# Substitutions in a minibinder against a DUF3293 protein

The target is a DUF3293 domain-containing protein from Acetobacteraceae: MVAAAQRWRAAYAATTYRARYRGRRVAVRLGQRGPGWVGQGAFVTGWNPRSVVQGRPANHRAQARLRAVLRGQGLRLAEGFGQPDDDHPGEPMLLAFPLRPALAARIGRAFRQNAVLLVAPRRPARLLWLR

The starting design is a 67-residue minibinder: MKRKNLSRKERRRNRKIAKIILKKLAKLSDEYLKAMANAEGEELAKRIDEEIDKAAAVLQELMEEVE

This is the structural model for those sequences.
């Protein structure tokens, strides 16, 4: 349904995606360019699959599994956070790089996410919808 | 955050072990991604998940030595 996709886009647009890697900071919003040192990458998470709130132990297990999978794919990881513009708690995320869109999609689908945020230095950050 | 007080020889050994674990994770992560792409893959992924968890736990203990 187009209305549901529009609501999800609004939530993503109202979020700042932050990460820290070896003392270097990233803050990216939908439509902004990422830093050059990341290159092509993506913000991914295993938190609340299918946007269903689950218990904190299950979310922590999912994030641990995500870290292991990303390391297994040879990716660099920066611990991060999706911070909403309002006072709602943010969501843990990982910035993985260098990461091509096809692999980002496979990872997001494996962790049952609706979308991943693609980041690049020369292109605006954009959502890759996974359903 | 300070690294463990390890000798140079111990750090080299930990890095070798970490490389072995990362090779295992490379294979396990490929299998996991394939399983989760399948309609019935979540059940198969439970066994892969356990192996990933074991490998990840070992790697976490060595993580200060893996860059």
């Amino acid at each position: 349904m187009v209305a549901a996709a529009q609501r999800w886009r609004a939530a993503y647009a109202a979020t700042t995606y932050r990460a820290r890697y070896r003392g270097r900071r990233v803050a990216v919003r939908l439509g902004q360019r990422g830093p050059g040192w990341v290159g092509q990458g993506a913000f991914v998470t295993g938190w609340n699959p299918r946007s269903v709130v689950q218990g904190r132990p299950a979310n922590h297990r999912a994030q641990a599994r995500l870290r292991a999978v990303l390391r297994g794919q040879g990716l660099r990881l920066a611990e991060g956070f999706g911070q909403p513009d309002d006072d709602h708690p943010g969501e843990p995320m990982l910035l993985a790089f260098p990461l091509r869109p096809a692999l980002a999609a496979r990872i997001g689908r494996a962790f049952r996410q609706n979308a991943v945020l693609l980041v690049a230095p020369r292109r605006p950050a954009r959502l890759l919808w996974l359903r | 955050m300070k690294r463990k007080n390890l000798s140079r020889k111990e750090r080299r050994r930990n890095r070798k072990i970490a490389k072995i674990i990362l090779k295992k994770l490379a294979k396990l992560s490929d299998e996991y991604l394939k399983a989760m792409a399948n309609a019935e893959g979540e059940e198969l992924a439970k066994r892969i998940d356990e192996e990933i968890d074991k490998a990840a736990a070992v790697l976490q203990e060595l993580m200060e030595e893996v860059e």

The site on the target is mostly helical. Ala68, Val69, Gly72, Leu103, Ile107, Ala110 and Phe111 supply nonpolar surface, and Gln73 offers hydrogen bonds. The rest is positively charged: Arg61, Arg65, Arg71 and Arg106 in helices, and Arg50 and Arg112 in loops.

All structures and binding changes here are computed, and none has been confirmed by measurement. Each variant is made from the best design so far, called the reference, and compared with it.

## 1. L22V and D30A

Would ordering L22V with D30A give a better predicted binder than the starting design? No, a far worse one.

In binder helix 1, Leu22 rests against target Arg71 and Asp30 hydrogen-bonds to target Gln73. Valine has less reach and alanine cannot make that bond, so either loss could explain why the variant has no reliable placement on the target.

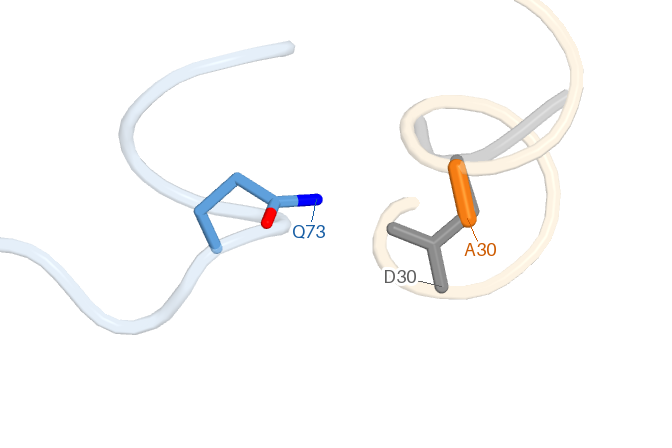
D30A beside target Gln73, with the old side chain gray, the new one orange and the target residue blue. Throughout, dashed lines are the polar contacts of just the one model drawn; only those that persist from model to model count as bonds in the text.

## 2. L22M, L44E and A56I

If we make L22M, L44E and A56I, do we lose predicted affinity? No, we gain it, and all three enter the reference.

In binder helix 2, Ala56 only grazes target Ala68, whereas Ile56 lies against both Ala64 and Ala68. Binder Met22 keeps the contact with target Arg71, and position 44 has no stable partner before or after. Elsewhere, binder Ala26 meets target Gly72, Ser29 bonds to the backbone of target Val69, and Asn38 gains a backbone hydrogen bond with target Arg112. Fuller nonpolar packing by Ile56 is a plausible cause, though it is not isolated.

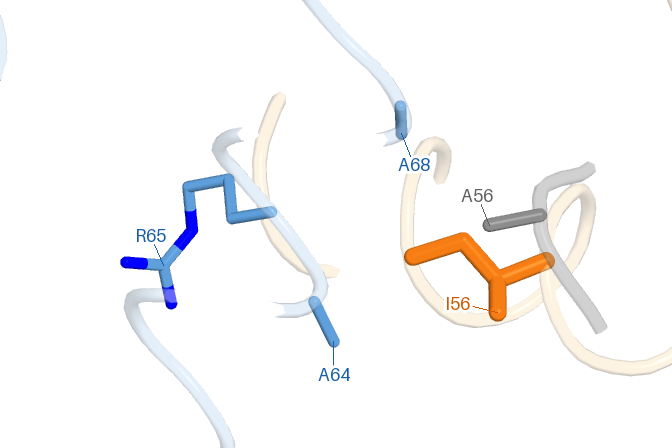
A56I with target Ala64, Arg65 and Ala68.

## 3. Q60M

Is the Q60M variant predicted to be a stronger binder than the reference? No, weaker.

Neither glutamine nor methionine at this helix 2 position holds a target contact. Binder Asn38 loses its bond to target Arg112, and Ile56 parts from target Ala64. The effect seems indirect, and the local contacts do not explain it.

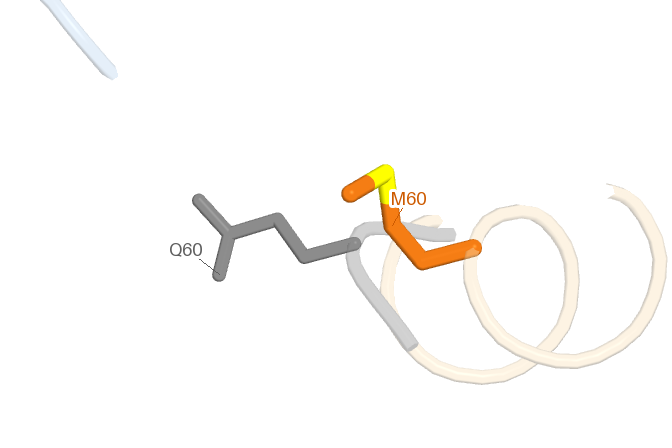
Q60M, with no target residue near enough to draw.

## 4. Y32D, I52F and I56V

Is the variant with Y32D, I52F and I56V expected to bind less well than the reference? Yes, far less well.

Binder Tyr32, in helix 1, lies against target Arg65, Val69 and Phe111. In helix 2, Ile52 touches target Arg65 and Ile56 covers target Ala64 and Ala68. No dependable complex emerges for the variant. Trading an aromatic ring for a charge beside nonpolar surface is probably costly, but the bulkier Phe52 or shorter Val56 may contribute.

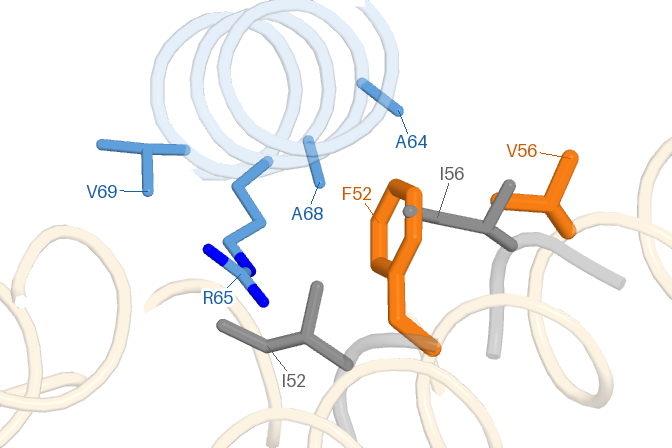
I52F and I56V with target Ala64, Arg65, Ala68 and Val69.

## 5. I56R

How does I56R change predicted affinity for the target? It lowers it sharply.

Binder Ile56 covers the methyl groups of target Ala64 and Ala68, and with arginine there the binder finds no convincing position. A long, positive side chain probably suits neither this small nonpolar patch nor the neighboring target arginines.

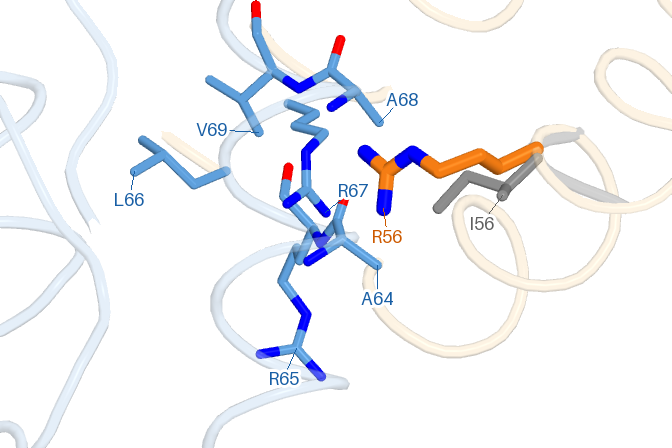
I56R laid onto the reference pose, with target Ala64, Arg65, Arg67 and Ala68.

## 6. A39E and L62A

Would ordering A39E with L62A give a better predicted binder than we have now? Yes, a better one, and both are carried forward.

In the binder's loop, Ala39 only brushes target Arg112, while Glu39 forms a salt bridge with target Arg50. Position 62, in helix 2, has no lasting target contact in either form. Binder Leu25 and Ala26 loosen from target Ala68 and Gly72, respectively. The salt bridge is the visible gain, but this pair alone cannot show which substitution helps.

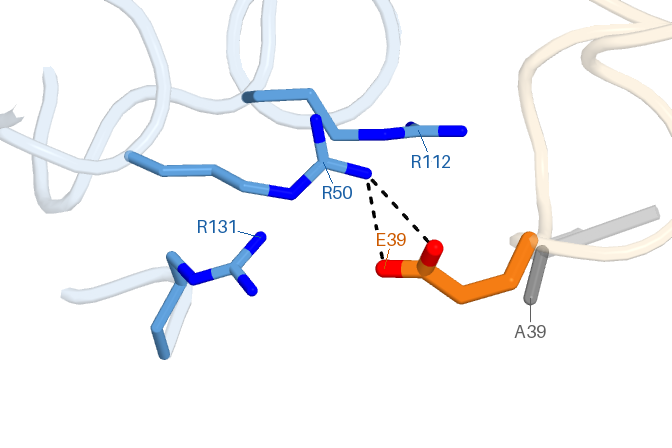
A39E with target Arg50, Arg112 and Arg131.

## 7. M36W, E42Y and D49K

If we make M36W, E42Y and D49K, do we lose predicted affinity? Yes, it falls steeply.

Binder Met36, in helix 1, touches target Ala110 and has a backbone hydrogen bond with Arg112. In helix 2, Glu42 pairs with target Arg50 and Arg112, and Asp49 with target Arg65. The variant has no settled pose. Tryptophan may crowd the interface, tyrosine removes a negative charge and lysine reverses another, and their effects cannot be separated.

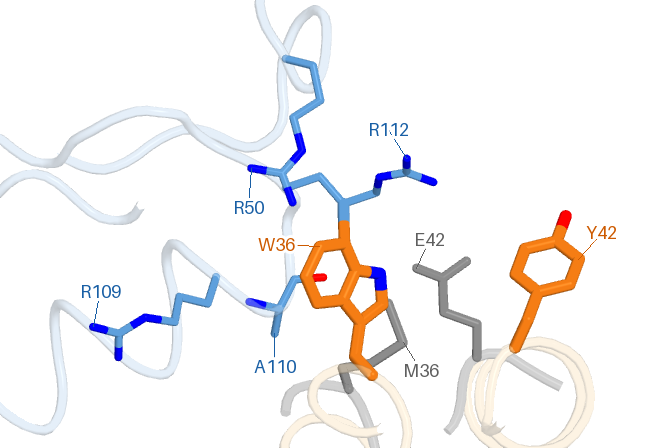
M36W and E42Y with target Arg50, Arg109, Ala110 and Arg112.

## 8. A26M

Is the A26M variant modelled as a stronger binder than the reference? No, as a far weaker one.

Binder Ala26, in helix 1, lightly touches target Gly72 and Gln73. With methionine, the binder cannot be placed with confidence. A light contact need not mean spare room: the helices probably pass too close here for a long side chain.

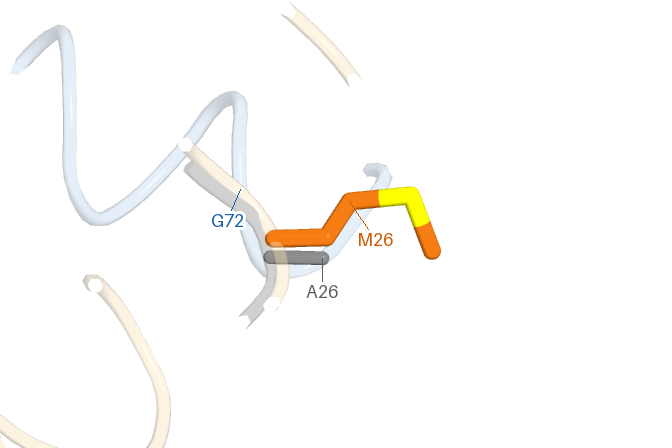
A26M opposite target Gly72.

## 9. L25F

Is the L25F variant expected to bind less well than the reference? Yes, much less well.

Binder Leu25, in helix 1, skims target Ala68 and Gly72. Phe25 makes fuller contact with target Ala68, but binder Ser29 loses its hydrogen bond to the backbone of target Val69. The rigid ring may win its own contact by nudging the helix out of position.

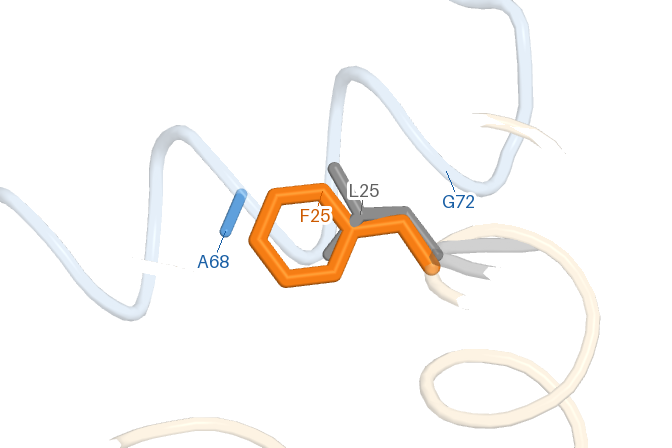
L25F with target Ala68 and Gly72.

## 10. E42I

How does E42I change computed affinity? It lowers it greatly.

Binder Glu42 forms salt bridges with target Arg50 and Arg112. Ile42 holds on to neither, and binder Asn38 also loses its backbone bond with target Arg112. Because this substitution comes alone, it is good evidence that these loop arginines favor an acidic partner at position 42.

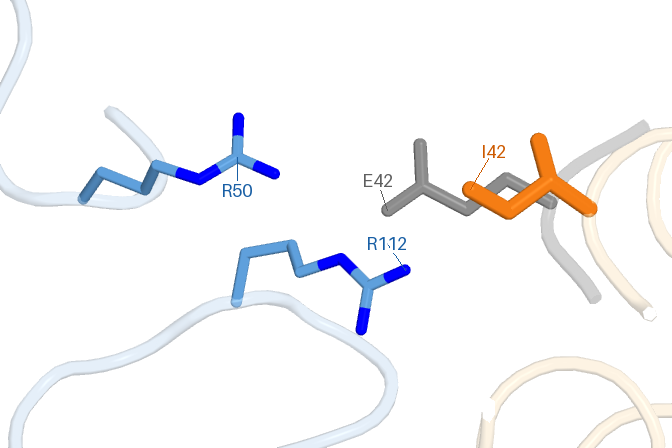
E42I with target Arg50 and Arg112.

## 11. S29A

Would ordering S29A give a better predicted binder? No, a much worse one.

Binder Ser29, in helix 1, nestles against target Val69 and Gly72, hydrogen-bonding to the Val69 backbone and to Gln73. Alanine lacks only the hydroxyl, yet the variant has no trustworthy pose. That hydroxyl probably fixes the alignment of the binder helix on the target.

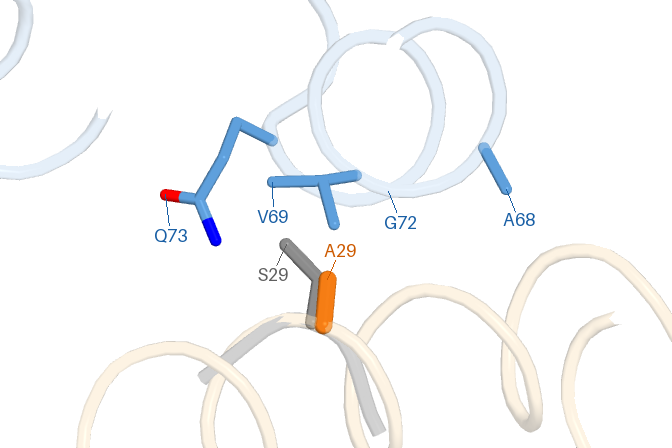
S29A with target Ala68, Val69, Gly72 and Gln73.

## 12. L33E, E42R and I56V

If we make L33E, E42R and I56V, do we lose predicted affinity? Yes, a great deal.

Binder Leu33, in helix 1, sits among target Val69, Gln73, Arg106 and Ile107, where glutamate would bring charge onto partly nonpolar surface. Arg42 would face the target arginines that Glu42 attracts, and Val56 would offer less to target Ala68. Any of these could matter, and the modelled complex is too uncertain to show new contacts.

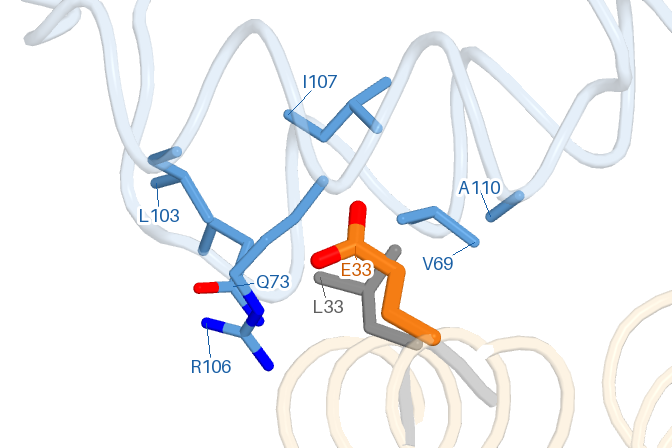
L33E laid onto the reference pose, with target Val69, Gln73, Leu103, Arg106, Ile107 and Ala110.

## 13. S29T, E39A and E44A

Is the variant with S29T, E39A and E44A a stronger predicted binder than the reference? No, far weaker.

No clear binding arrangement remains. Threonine keeps the hydroxyl of binder Ser29 but adds a methyl, which may not fit against target Val69 and Gly72. Ala39 gives up the salt bridge to target Arg50, while position 44 has no regular contact to lose. This variant cannot apportion the blame.

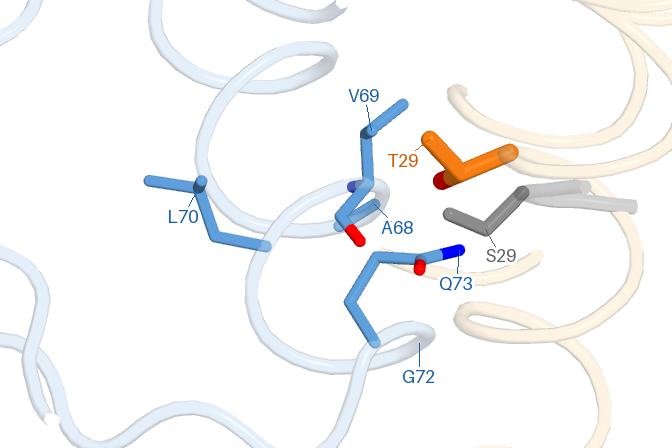
S29T laid onto the reference pose, with target Ala68, Val69, Leu70, Gly72 and Gln73.

## 14. Y32F, L33I and E42R

Is the variant with Y32F, L33I and E42R expected to bind less well than the reference? Yes, far less well.

Binder Tyr32 and Leu33 both touch target Val69, and their substitutions look mild, removing a hydroxyl and moving a branch. E42R reverses the charge facing target Arg50 and Arg112. Given E42I, that reversal is a likely reason the variant lacks a reliable pose, but the other two are not cleared.

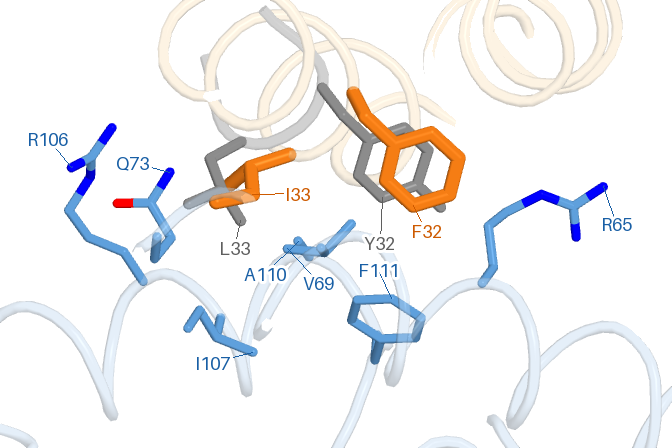
L33I and Y32F with target Arg65, Val69, Gln73, Arg106, Ile107 and Phe111.

## 15. L25F, E39K and E42D

How do L25F, E39K and E42D change predicted affinity? They lower it sharply.

The binder's position becomes uncertain. L25F is already unfavorable alone, Lys39 puts a positive charge where glutamate pairs with target Arg50, and Asp42 may be too short to bridge target Arg50 and Arg112. Whether aspartate alone would serve remains open.

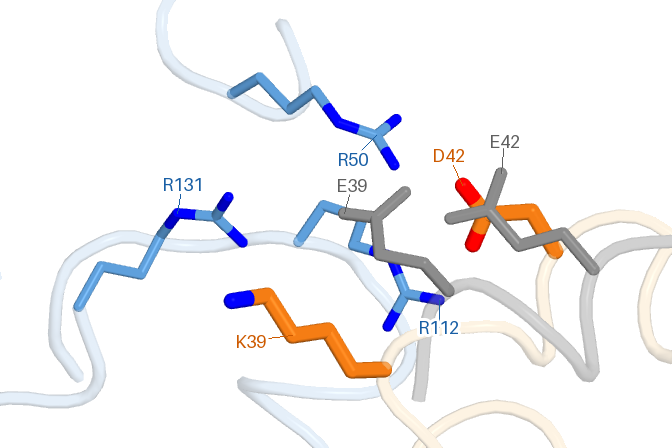
E42D and E39K laid onto the reference pose, with target Arg50, Arg112 and Arg131.

## 16. N38K

Would ordering N38K give a better predicted binder? No, a far worse one.

Binder Asn38, at the end of helix 1, has a backbone hydrogen bond with target Arg112. The lysine variant yields no credible complex. A backbone contact does not readily explain this, though added positive charge near the target's arginines or a disturbed helix end might.

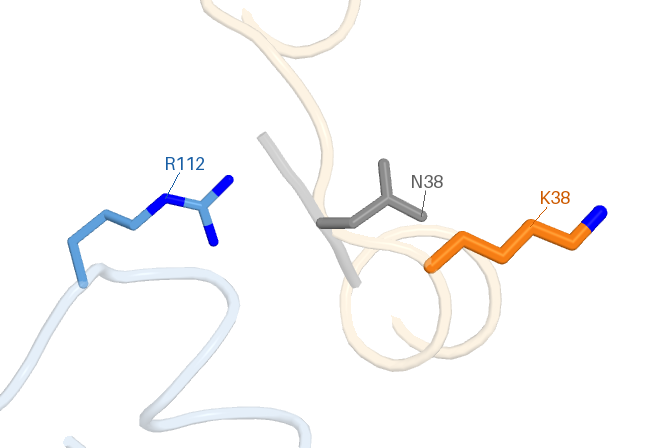
N38K laid onto the reference pose, with target Arg112.

## 17. D49Q

If we make D49Q, do we lose computed affinity? Yes, it drops by a wide margin.

Binder Asp49 both touches target Arg65 and forms a salt bridge with it, whereas Gln49 only touches it. Binder Tyr32 also parts from that arginine, and hydrogen bonds vanish between Ser29 and target Val69 and between Asn38 and target Arg112. The charge pair appears to steady the wider interface.

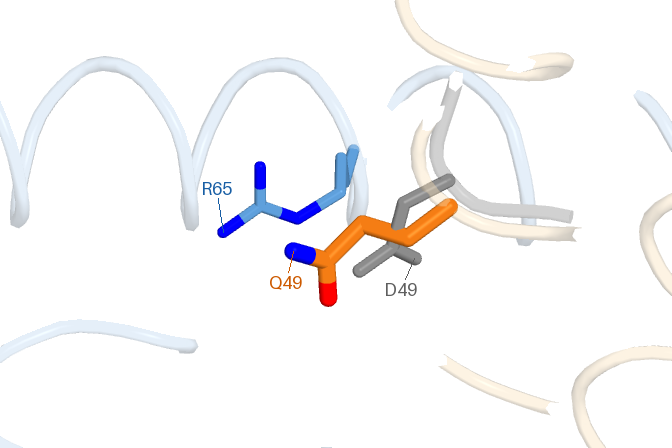
D49Q with target Arg65.

## 18. D30H and Y32Q

Is the variant with D30H and Y32Q predicted to bind more strongly than the reference? No, much more weakly.

Histidine alters the binder's hydrogen-bond partner for target Gln73, and glutamine removes the ring lying against target Arg65, Val69 and Phe111. No well-defined pose results. Earlier changes at both positions also fare badly, but always in company, so neither is isolated.

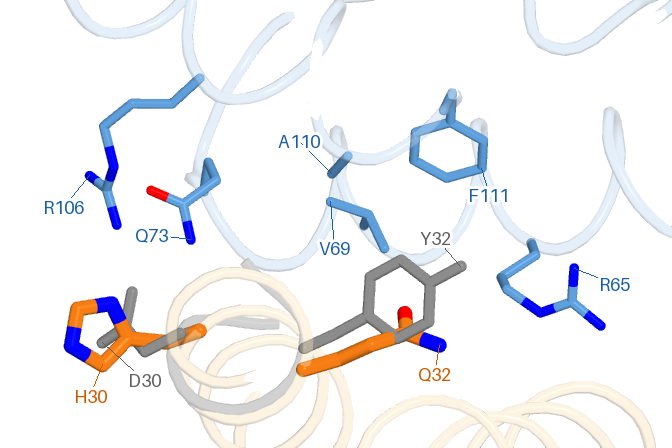
Y32Q and D30H laid onto the reference pose, with target Arg65, Val69, Gln73 and Phe111.

## 19. E39A

Is the E39A variant expected to bind less well than the reference? No, it is predicted to bind far better, and it becomes the reference.

Restoring alanine in the binder's loop removes the salt bridge to target Arg50 and leaves no persistent contact there. Target Arg112 loses its backbone bonds with binder Met36 and Asn38, and its close packing with Glu42, though that salt bridge stays. Meanwhile, binder Leu25 settles against target Ala68, Arg71 and Gly72. Releasing the loop may let helix 1 seat better.

This design differs from variant 2 only by L62A, which suggests that L62A drives the gain in variant 6, for reasons the contacts do not reveal. The loss in variant 13 likewise now points toward S29T or E44A.

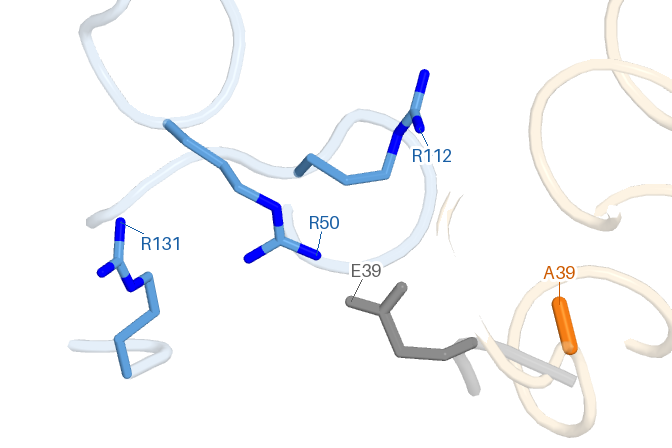
E39A with target Arg50, Arg112 and Arg131.

## The resulting design and what the target favors

Variant 19 is the best overall. It carries L22M, L44E, A56I and L62A and is predicted to bind far better than the start, with a confidently modelled interface.

Its sequence is: MKRKNLSRKERRRNRKIAKIIMKKLAKLSDEYLKAMANAEGEEEAKRIDEEIDKAIAVLQEAMEEVE

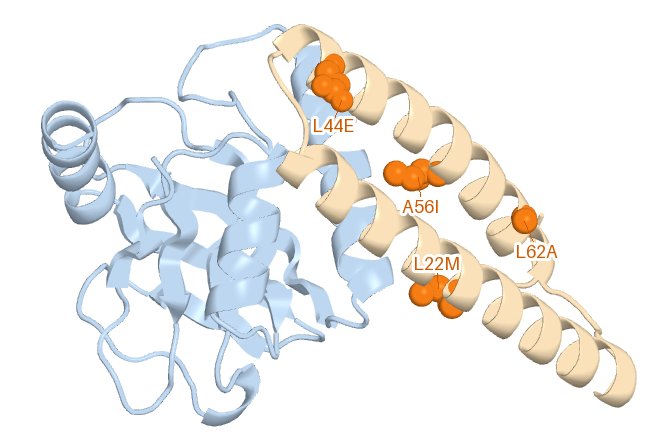
The final complex, with the target pale blue, the binder pale orange and side chains that differ from the start as orange spheres.

On binder helix 1, the predictions favor a close fit to the target helix bearing Val69 and Gly72: leucine at 25, a small residue at 26 and serine's hydroxyl at 29. Asp30 bonds to target Gln73, while Tyr32, Leu33 and Met36 cover the surface around target Val69, Ile107, Ala110 and Phe111. These four binder residues look worth keeping, although they are changed only in combinations.

On binder helix 2, the predictions favor acids facing arginines: Glu42 for target Arg50 and Arg112, and Asp49 for target Arg65 and Arg112. Binder Asp53 and Ile52 also engage target Arg65, and nonpolar Ile56 lies against target Arg65 and Ala68.

The predictions disfavor extra bulk at binder positions 25 and 26, loss of the hydroxyl at 29, loss of the acid at 42 or 49, and positive charge at 38 or 56. They do not reward every possible salt bridge: at loop position 39, they prefer alanine to glutamate.